Design review of a nanobody against a glyoxalase-like domain protein

The target is a bacterial glyoxalase-like domain protein: MPAHEKINYVEYPARDVGATKRFFQDAFGWVFEDYGADYAAFSGQGLDGGFFRSDLVADTRQGSALIVFYSADLERTLAKVVAAGGKVVRPVFAFPGGRRFHFTEPSGNEFAVWSEAAA

The starting nanobody, numbered sequentially rather than by an antibody scheme, is: QVQLQESGGGLVQAGGSLRLTCALSERTDSFYLLGWFRQPPGKEREFVASLIVKTGSTHYTDSVKGRFTISRDNAENTLYLQMNSLKTEDTAVYYCAALRIDDDDDDGDSLYWGQGTQVTVSS

Computed backbone of the complex, before any changes:
């Protein structure tokens, strides 16, 4: 249920909407609803959103916001990302909140995954 | 029980080469992805290279691209990492890893690890 004046939805460009959908389906089990060939929506992932066909790319070098996933097993998630066709662009590093890596999906959009510090 | 065991590490001068070997207890084609990770001294374990078994596609972290080559020999149940033009920054414990994916089961996806082999690159 949407909450008044709270963050509700995120949109990303994707130069290849089909490849981006396949990546999130394979890596994380996302389910999409298509609105034509140029828009795919997802839900139930902590935040709803969509990918629209565009040649633009969302990455932090260009000043874009960064979506950060949580993982209880960081290296396992990393392996699944690579297995689905993602590319690791920042290898695992430590920060005050734990450990993190960054990846790009097939359209080049940047995301990150974090976990607690290793035991 | 899937077992992985690395070998081929050691001390080498910068600019030198080493070939790491990972012996698997199963055929390599029983896995979806095979890979190498490393843990430099005082740092987090980081991704180095991967190979998708079905397609042969490879991915490398930027710092090793062009210098390292991942490969496998399914007949020998073996994964390799050929490391050329070694730098002192490549000093780390190297681990092989294998990902099995099972679409039908919440417990199905497993990432198996070796014990690690030390690589030390001296200047």
């Amino acid at each position: 249920m949407p909450a008044h004046e709270k963050i509700n939805y995120v949109e990303y460009p994707a130069r290849d909407v089909g490849a981006t959908k396949r990546f999130f389906q394979d890596a994380f089990g996302w389910v999409f609803e298509d609105y034509g060939a140029d828009y795919a929506a997802f839900s139930g992932q902590g935040l709803d959103g969509g990918f629209f066909r565009s040649d633009l790319v969302a990455d932090t070098r260009q000043g874009s916001a960064l979506i950060v996933f949580y993982s209880a097993d960081l290296e396992r998630t990393l392996a699944k990302v690579v297995a689905a066709g993602g590319k690791v662009v920042r290898p695992v590093f430590a920060f005050p909140g734990g450990r993190r890596f960054h990846f790009t999906e097939p359209s080049g959009n940047e995301f990150a995954v974090w976990s607690e510090a290793a035991a | 029980q899937v077992q992985l065991q690395e070998s081929g590490g050691g001390l080498v001068q910068a600019g030198g080469s080493l070939r790491l070997t990972c012996a698997l207890s199963e055929r390599t084609d029983s896995f979806y992805l095979l890979g190498w990770f490393r843990q430099p001294p005082g740092k987090e374990r980081e991704f180095v290279a991967s190979l998708i078994v079905k397609t042969g596609s490879t991915h490398y972290t930027d710092s090793v691209k062009g210098r390292f080559t991942i490969s496998r020999d399914n007949a020998e149940n073996t994964l390799y990492l050929q490391m050329n033009s070694l730098k002192t920054e490549d000093t780390a414990v190297y681990y092989c890893a294998a990902l099995r994916i099972d679409d039908d089961d919440d417990d199905g996806d497993s990432l198996y690890w070796g014990q690690g082999t030390q690589v030390t690159v001296s200047s």

All structures and binding effects described here are computed predictions, and none has been measured.

The first step is I52T in CDR2 of the binder, where the isoleucine rests against target A83. Engineered into the starting design, it is predicted to loosen binding sharply, and no reliable binding pose emerges. Threonine is smaller and more polar, so it may cover the alanine less well in this setting. The starting sequence remains the working design.

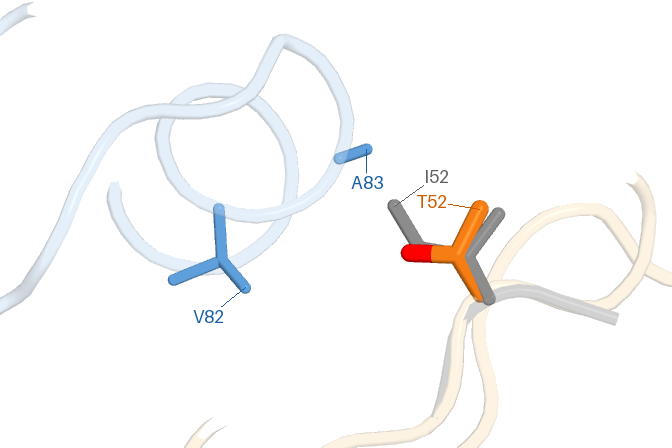
I52T is overlaid on the earlier pose near target V82 and A83, with the old side chain gray, the new one orange and target residues blue. These views use one predicted model apiece and draw its polar contacts as dashes; the text goes by what most predictions agree on, which may be fewer bonds.

The next step combines Y32D and D109S. Binder Y32, in CDR1, lies against target A83 and hydrogen-bonds to its backbone. Binder D109, in CDR3, makes a backbone hydrogen bond with target R76 and a salt bridge with target K80. The predicted consequence is much worse binding, and the pair is dropped. The variant cannot be placed with confidence. Serine cannot keep the salt bridge, a plausible cost, but the two effects are not separated.

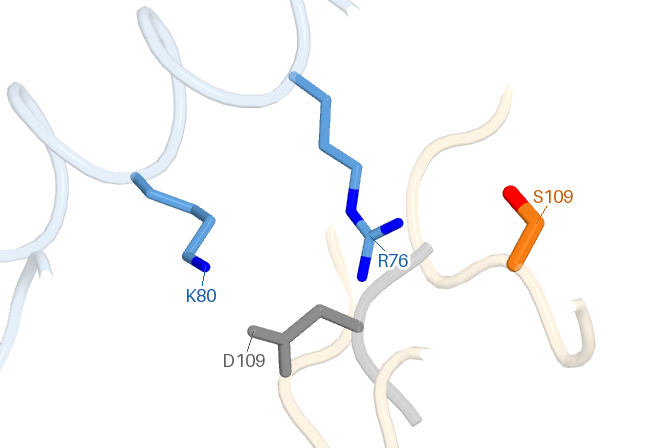
D109S is overlaid on the earlier pose beside target R76 and K80.

Step three pairs T28I with I52T. Binder T28, in CDR1, has no lasting contact with the target, while I52 meets target A83. Predicted affinity decreases relative to the working design, which is kept. The pose is uncertain, and the contacts do not explain why the loss is milder than with I52T alone.

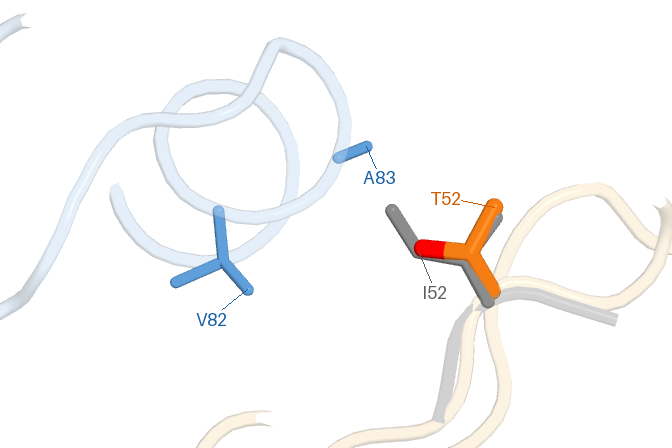
I52T is shown with target V82 and A83.

Step four introduces S50A in CDR2 and S110F in CDR3. Binder S50 grazes target V82, and S110 has no consistent partner. Together the substitutions strengthen predicted binding, and both enter the working design. A50 still only grazes V82, and F110 brushes target R76. Elsewhere, binder L33 gains contact with target A79, while binder H59 loses its contact with target K87 and its hydrogen bond to the backbone of target V88. Less polar side chains may suit the edge of this helical site, though neither substitution can be credited alone.

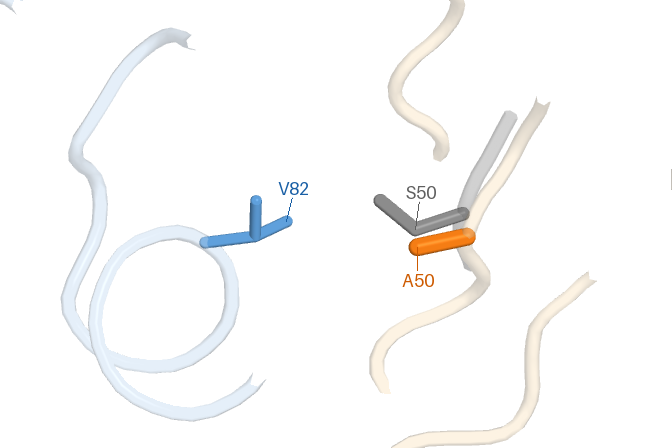
S50A is shown beside target V82.

Step five makes L111I in CDR3, at a leucine that lies across target E75, R76 and A79. The substitution is expected to strongly disfavor complex formation, so leucine stays. No dependable pose is found. Isoleucine is the same size but branches closer to the backbone, which suggests that shape matters here as well as hydrophobicity.

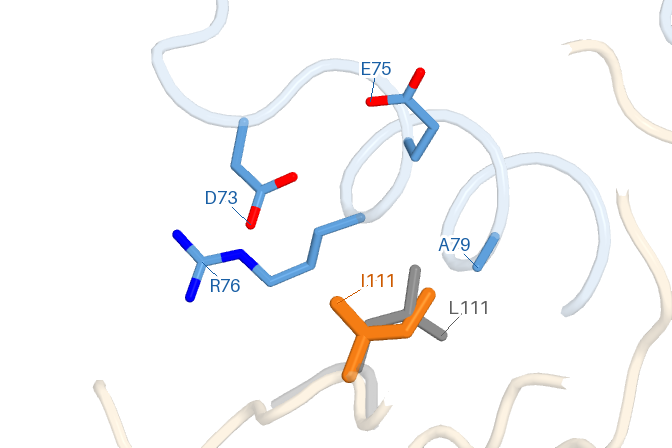
L111I is shown with target D73, E75, R76 and A79.

Step six joins I52L, at the binder's contact with target A83, to D109N, at its links to target R76 and K80. The pair is computed to be very unfavorable for binding and is set aside. The new contacts cannot be assigned reliably. Asparagine resembles aspartate but lacks the charge that attracts K80, which may matter, although the altered branching at position 52 could also contribute.

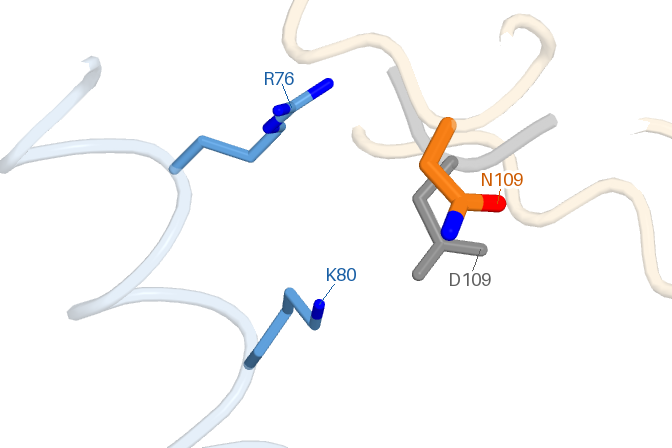
D109N is shown beside target R76 and K80.

Step seven applies I52T to the working design, which now carries A50 and F110 and still sets I52 against target A83. In this background the substitution tightens predicted binding, and it is carried forward. T52 only skims A83, while binder framework residue F47 gains contact with target V82. The smaller side chain may let the binder settle differently against the helix. Because the same substitution is strongly disfavored in the starting design, its benefit appears to depend on A50, F110 or both.

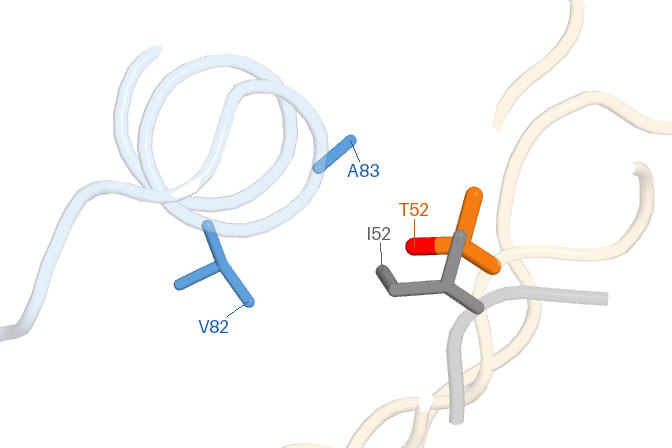
I52T is shown next to target V82 and A83.

Step eight makes L99W and L111D in CDR3. Binder L99 sits against target A79 and K80, and L111 against target E75 and R76. Modelled binding worsens greatly, and both leucines are retained. The variant has no well-defined placement. Tryptophan may be too bulky, and aspartate would replace a nonpolar contact with a negative charge near E75. Either could account for the loss.

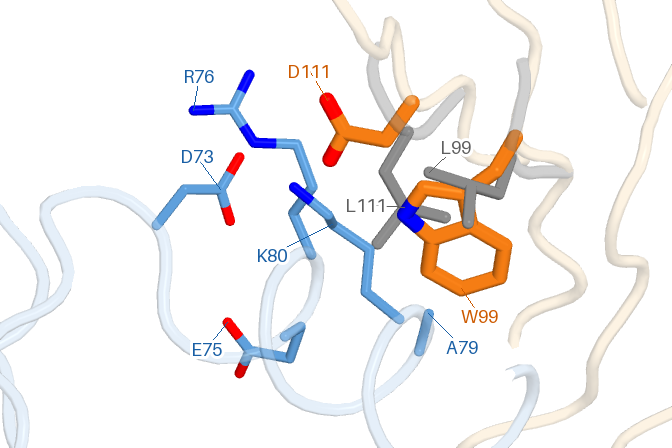
L99W and L111D are overlaid on the earlier pose with target D73, E75, R76, A79 and K80.

Step nine is L33M in CDR1, where the leucine contacts target A83. With the working design as reference, predicted affinity decreases, so the substitution is not kept. Methionine reaches target A79 and V82 as well as A83, so lost contact does not explain the result. One possibility is that ordering its flexible side chain costs more than the extra reach returns.

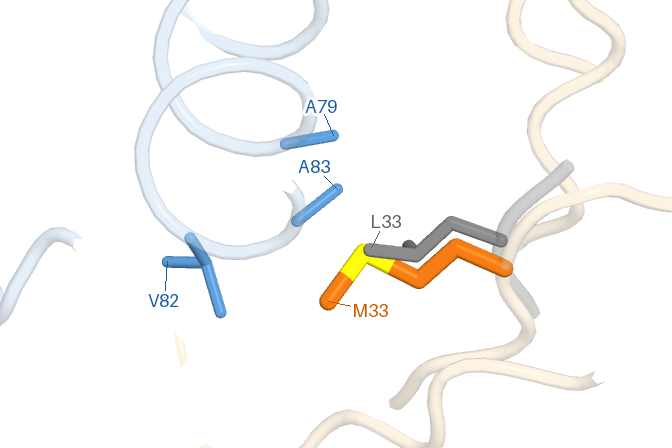
L33M is shown with target A79, V82 and A83.

Step ten combines Y32P and F110L. Binder Y32 leans on target A83, and F110 lightly meets target R76. The pair markedly weakens predicted binding and is discarded. P32 makes no stable contact, while L110 still brushes R76. Farther away, binder E44 loses contact with target V92 and F93, and binder F47 with target V82. These distant losses suggest a shift across the interface, perhaps because proline constrains CDR1, though F110L may share the responsibility.

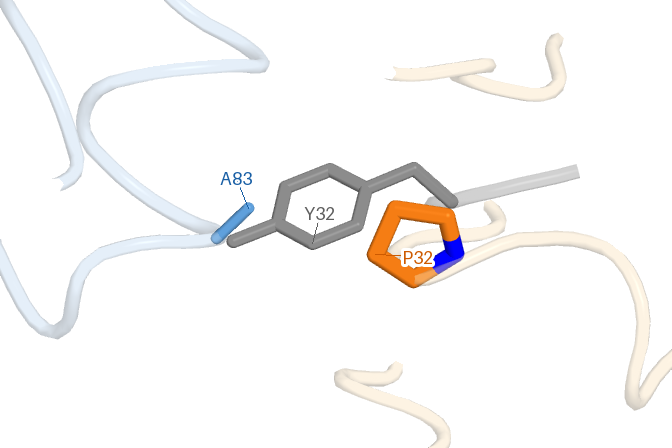
Y32P is shown beside target A83.

Step eleven brings together Y32F and L99Y, changing the binder's contact with target A83 and its contacts with target A79 and K80, respectively. The prediction is that they heavily disfavor complex formation, and neither is adopted. No trustworthy pose results. Y32F removes only a hydroxyl, whereas L99Y puts a large ring against the helix, so crowding at position 99 is a reasonable but unisolated explanation.

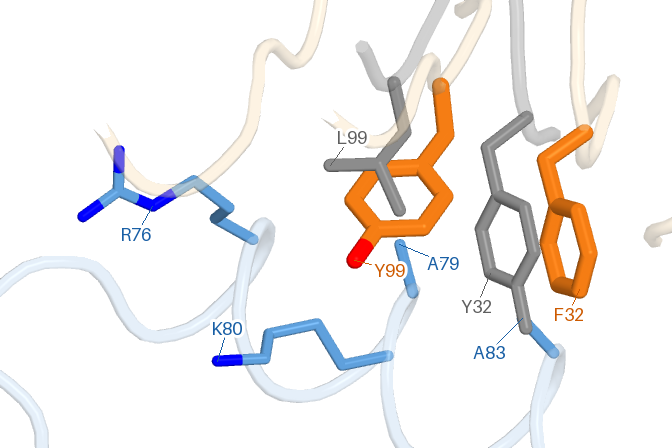
L99Y and Y32F are shown with target R76, A79, K80 and A83.

Step twelve makes D109N and F110Y. Binder D109 has its backbone hydrogen bond with target R76 and lies against target K80 in a salt bridge, while F110 grazes R76. The combination is highly unfavorable for predicted binding, and the working design stands. N109 keeps the hydrogen bond but loses K80, and Y110 has no persistent contact. This suggests that the charge at position 109 matters, although the added hydroxyl at 110 may also carry a cost.

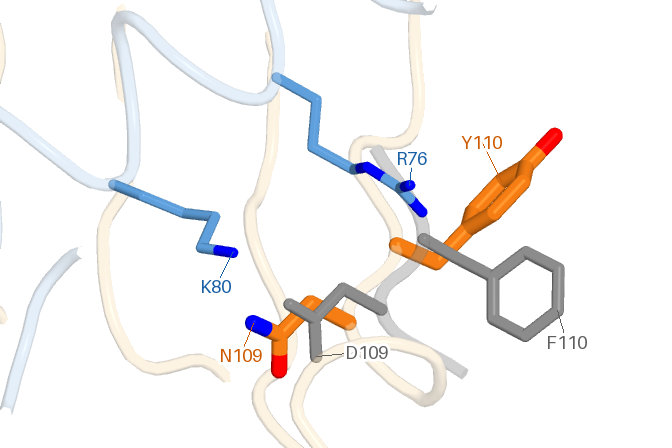
D109N and F110Y are shown with target R76 and K80.

Step thirteen pairs Y32Q with T52F. Both binder residues meet target A83, the tyrosine closely and the threonine faintly. Built into the working design, the substitutions are predicted to loosen binding severely, and they are not retained. The binder adopts a different pose, with F52 against target D26, A83 and A84, and Q32 without a regular partner. The phenyl ring may not fit the original arrangement, so its new contacts may reflect displacement of the binder.

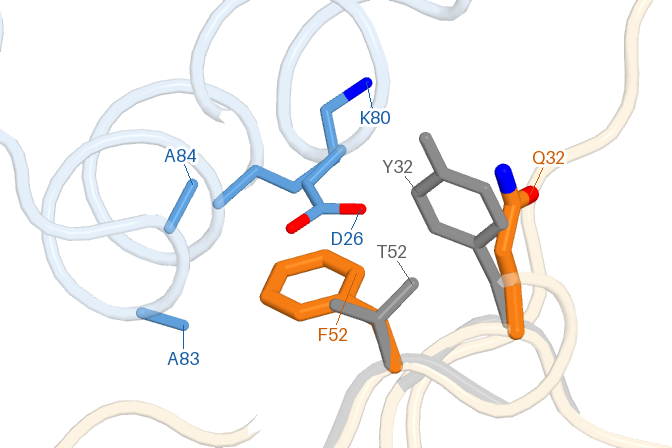
T52F and Y32Q are shown near target D26, K80, A83 and A84, with the old binder overlaid on the new pose.

Step fourteen combines Y32Q with L111R, replacing the tyrosine at target A83 and the leucine at target E75 and R76. The computed result is far poorer binding, and the pair is dropped. The pose is unresolved. Arginine could in principle pair with E75, but it would also sit near the positive R76 and give up leucine's compact fit. Loss of that fit would be consistent with the isoleucine and aspartate variants too.

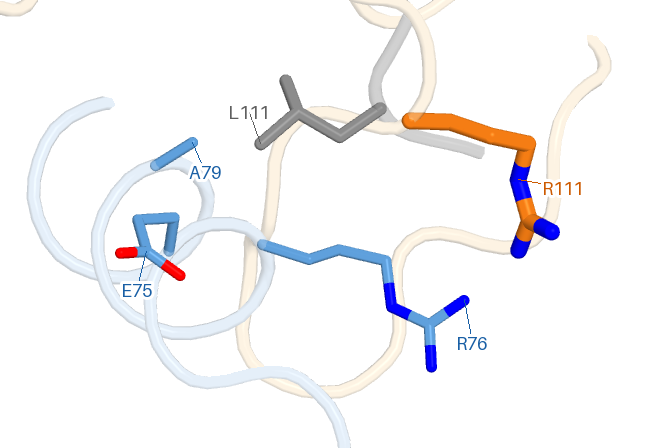
L111R is overlaid on the earlier pose with target E75, R76 and A79.

Step fifteen makes A50S and L111I. Binder A50 is in slight contact with target V82, and L111 rests on target E75 and R76. Predicted affinity falls steeply against the working design, which is unchanged. No convincing pose is obtained. L111I alone causes a large loss in step five, so this result says little about restoring serine at position 50.

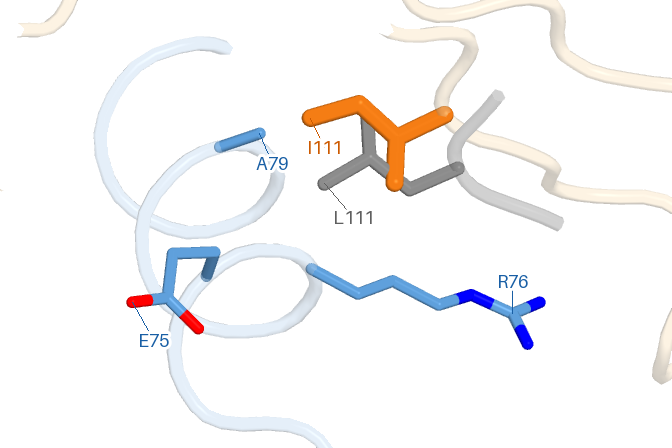
L111I is shown beside target E75, R76 and A79.

Step sixteen introduces Y32D and H59S. Binder Y32 contacts target A83, and H59, in CDR2, lies against target V82. The pair strengthens modelled binding, and both substitutions are kept. D32 has no sustained contact and S59 only skims V82, so the contacts do not explain the gain, and neither substitution is tested alone. The result does suggest that Y32 is dispensable in this background, and that earlier losses involving it may owe much to the accompanying substitutions.

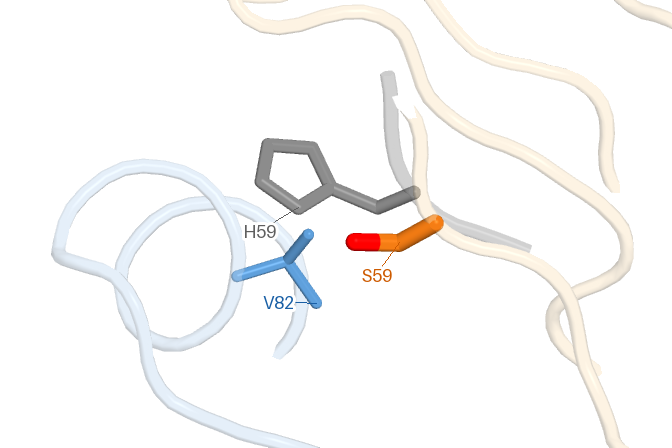
H59S is shown beside target V82.

The best design overall carries Y32D, S50A, I52T, H59S and S110F. It has a confidently modelled interface and is predicted to bind far better than the starting nanobody. Its sequence is: QVQLQESGGGLVQAGGSLRLTCALSERTDSFDLLGWFRQPPGKEREFVAALTVKTGSTSYTDSVKGRFTISRDNAENTLYLQMNSLKTEDTAVYYCAALRIDDDDDDGDFLYWGQGTQVTVSS

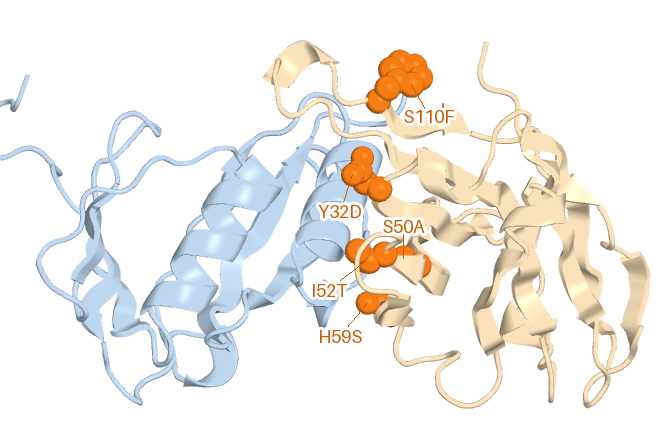
The whole final complex is shown with the target pale blue, the binder pale orange and the side chains that differ from the start as orange spheres.

The predictions favor a binder that covers the target helix from E75 to A83 with well-fitted nonpolar side chains. Binder L111 lies on target E75, R76 and A79, binder L99 on target A79 and K80, and binder L33 on target V82 and A83. Leucine is preferred over the alternatives tried at all three, with single-substitution evidence at 33 and 111. The binder's framework aromatics extend the patch, with F37 at target E75 and L78, F47 at target L78 and V82, and W113 at target E75.

The predictions also favor complementary charges around this patch, notably an aspartate at binder position 109 facing target K80. Binder R45 pairs with target E75, and binder E44 pairs with target R99 while resting on the target's V92 to A94 loop. These framework roles are inferred from the modelled structures alone, since no step changes them. Binder K65 sits near the like-charged target K87, a possible repulsion that is also untested.

At the margins, the favored combination is small side chains at binder positions 50, 52 and 59, with aspartate at 32 and phenylalanine at 110. These are best treated as a set, since T52 helps only once A50 and F110 are present. The predictions argue against isoleucine at 111 and methionine at 33. With less certainty, because the evidence comes from paired substitutions, they also argue against a charge at 111, a neutral residue at 109, proline at 32 and large aromatic rings at 52 or 99.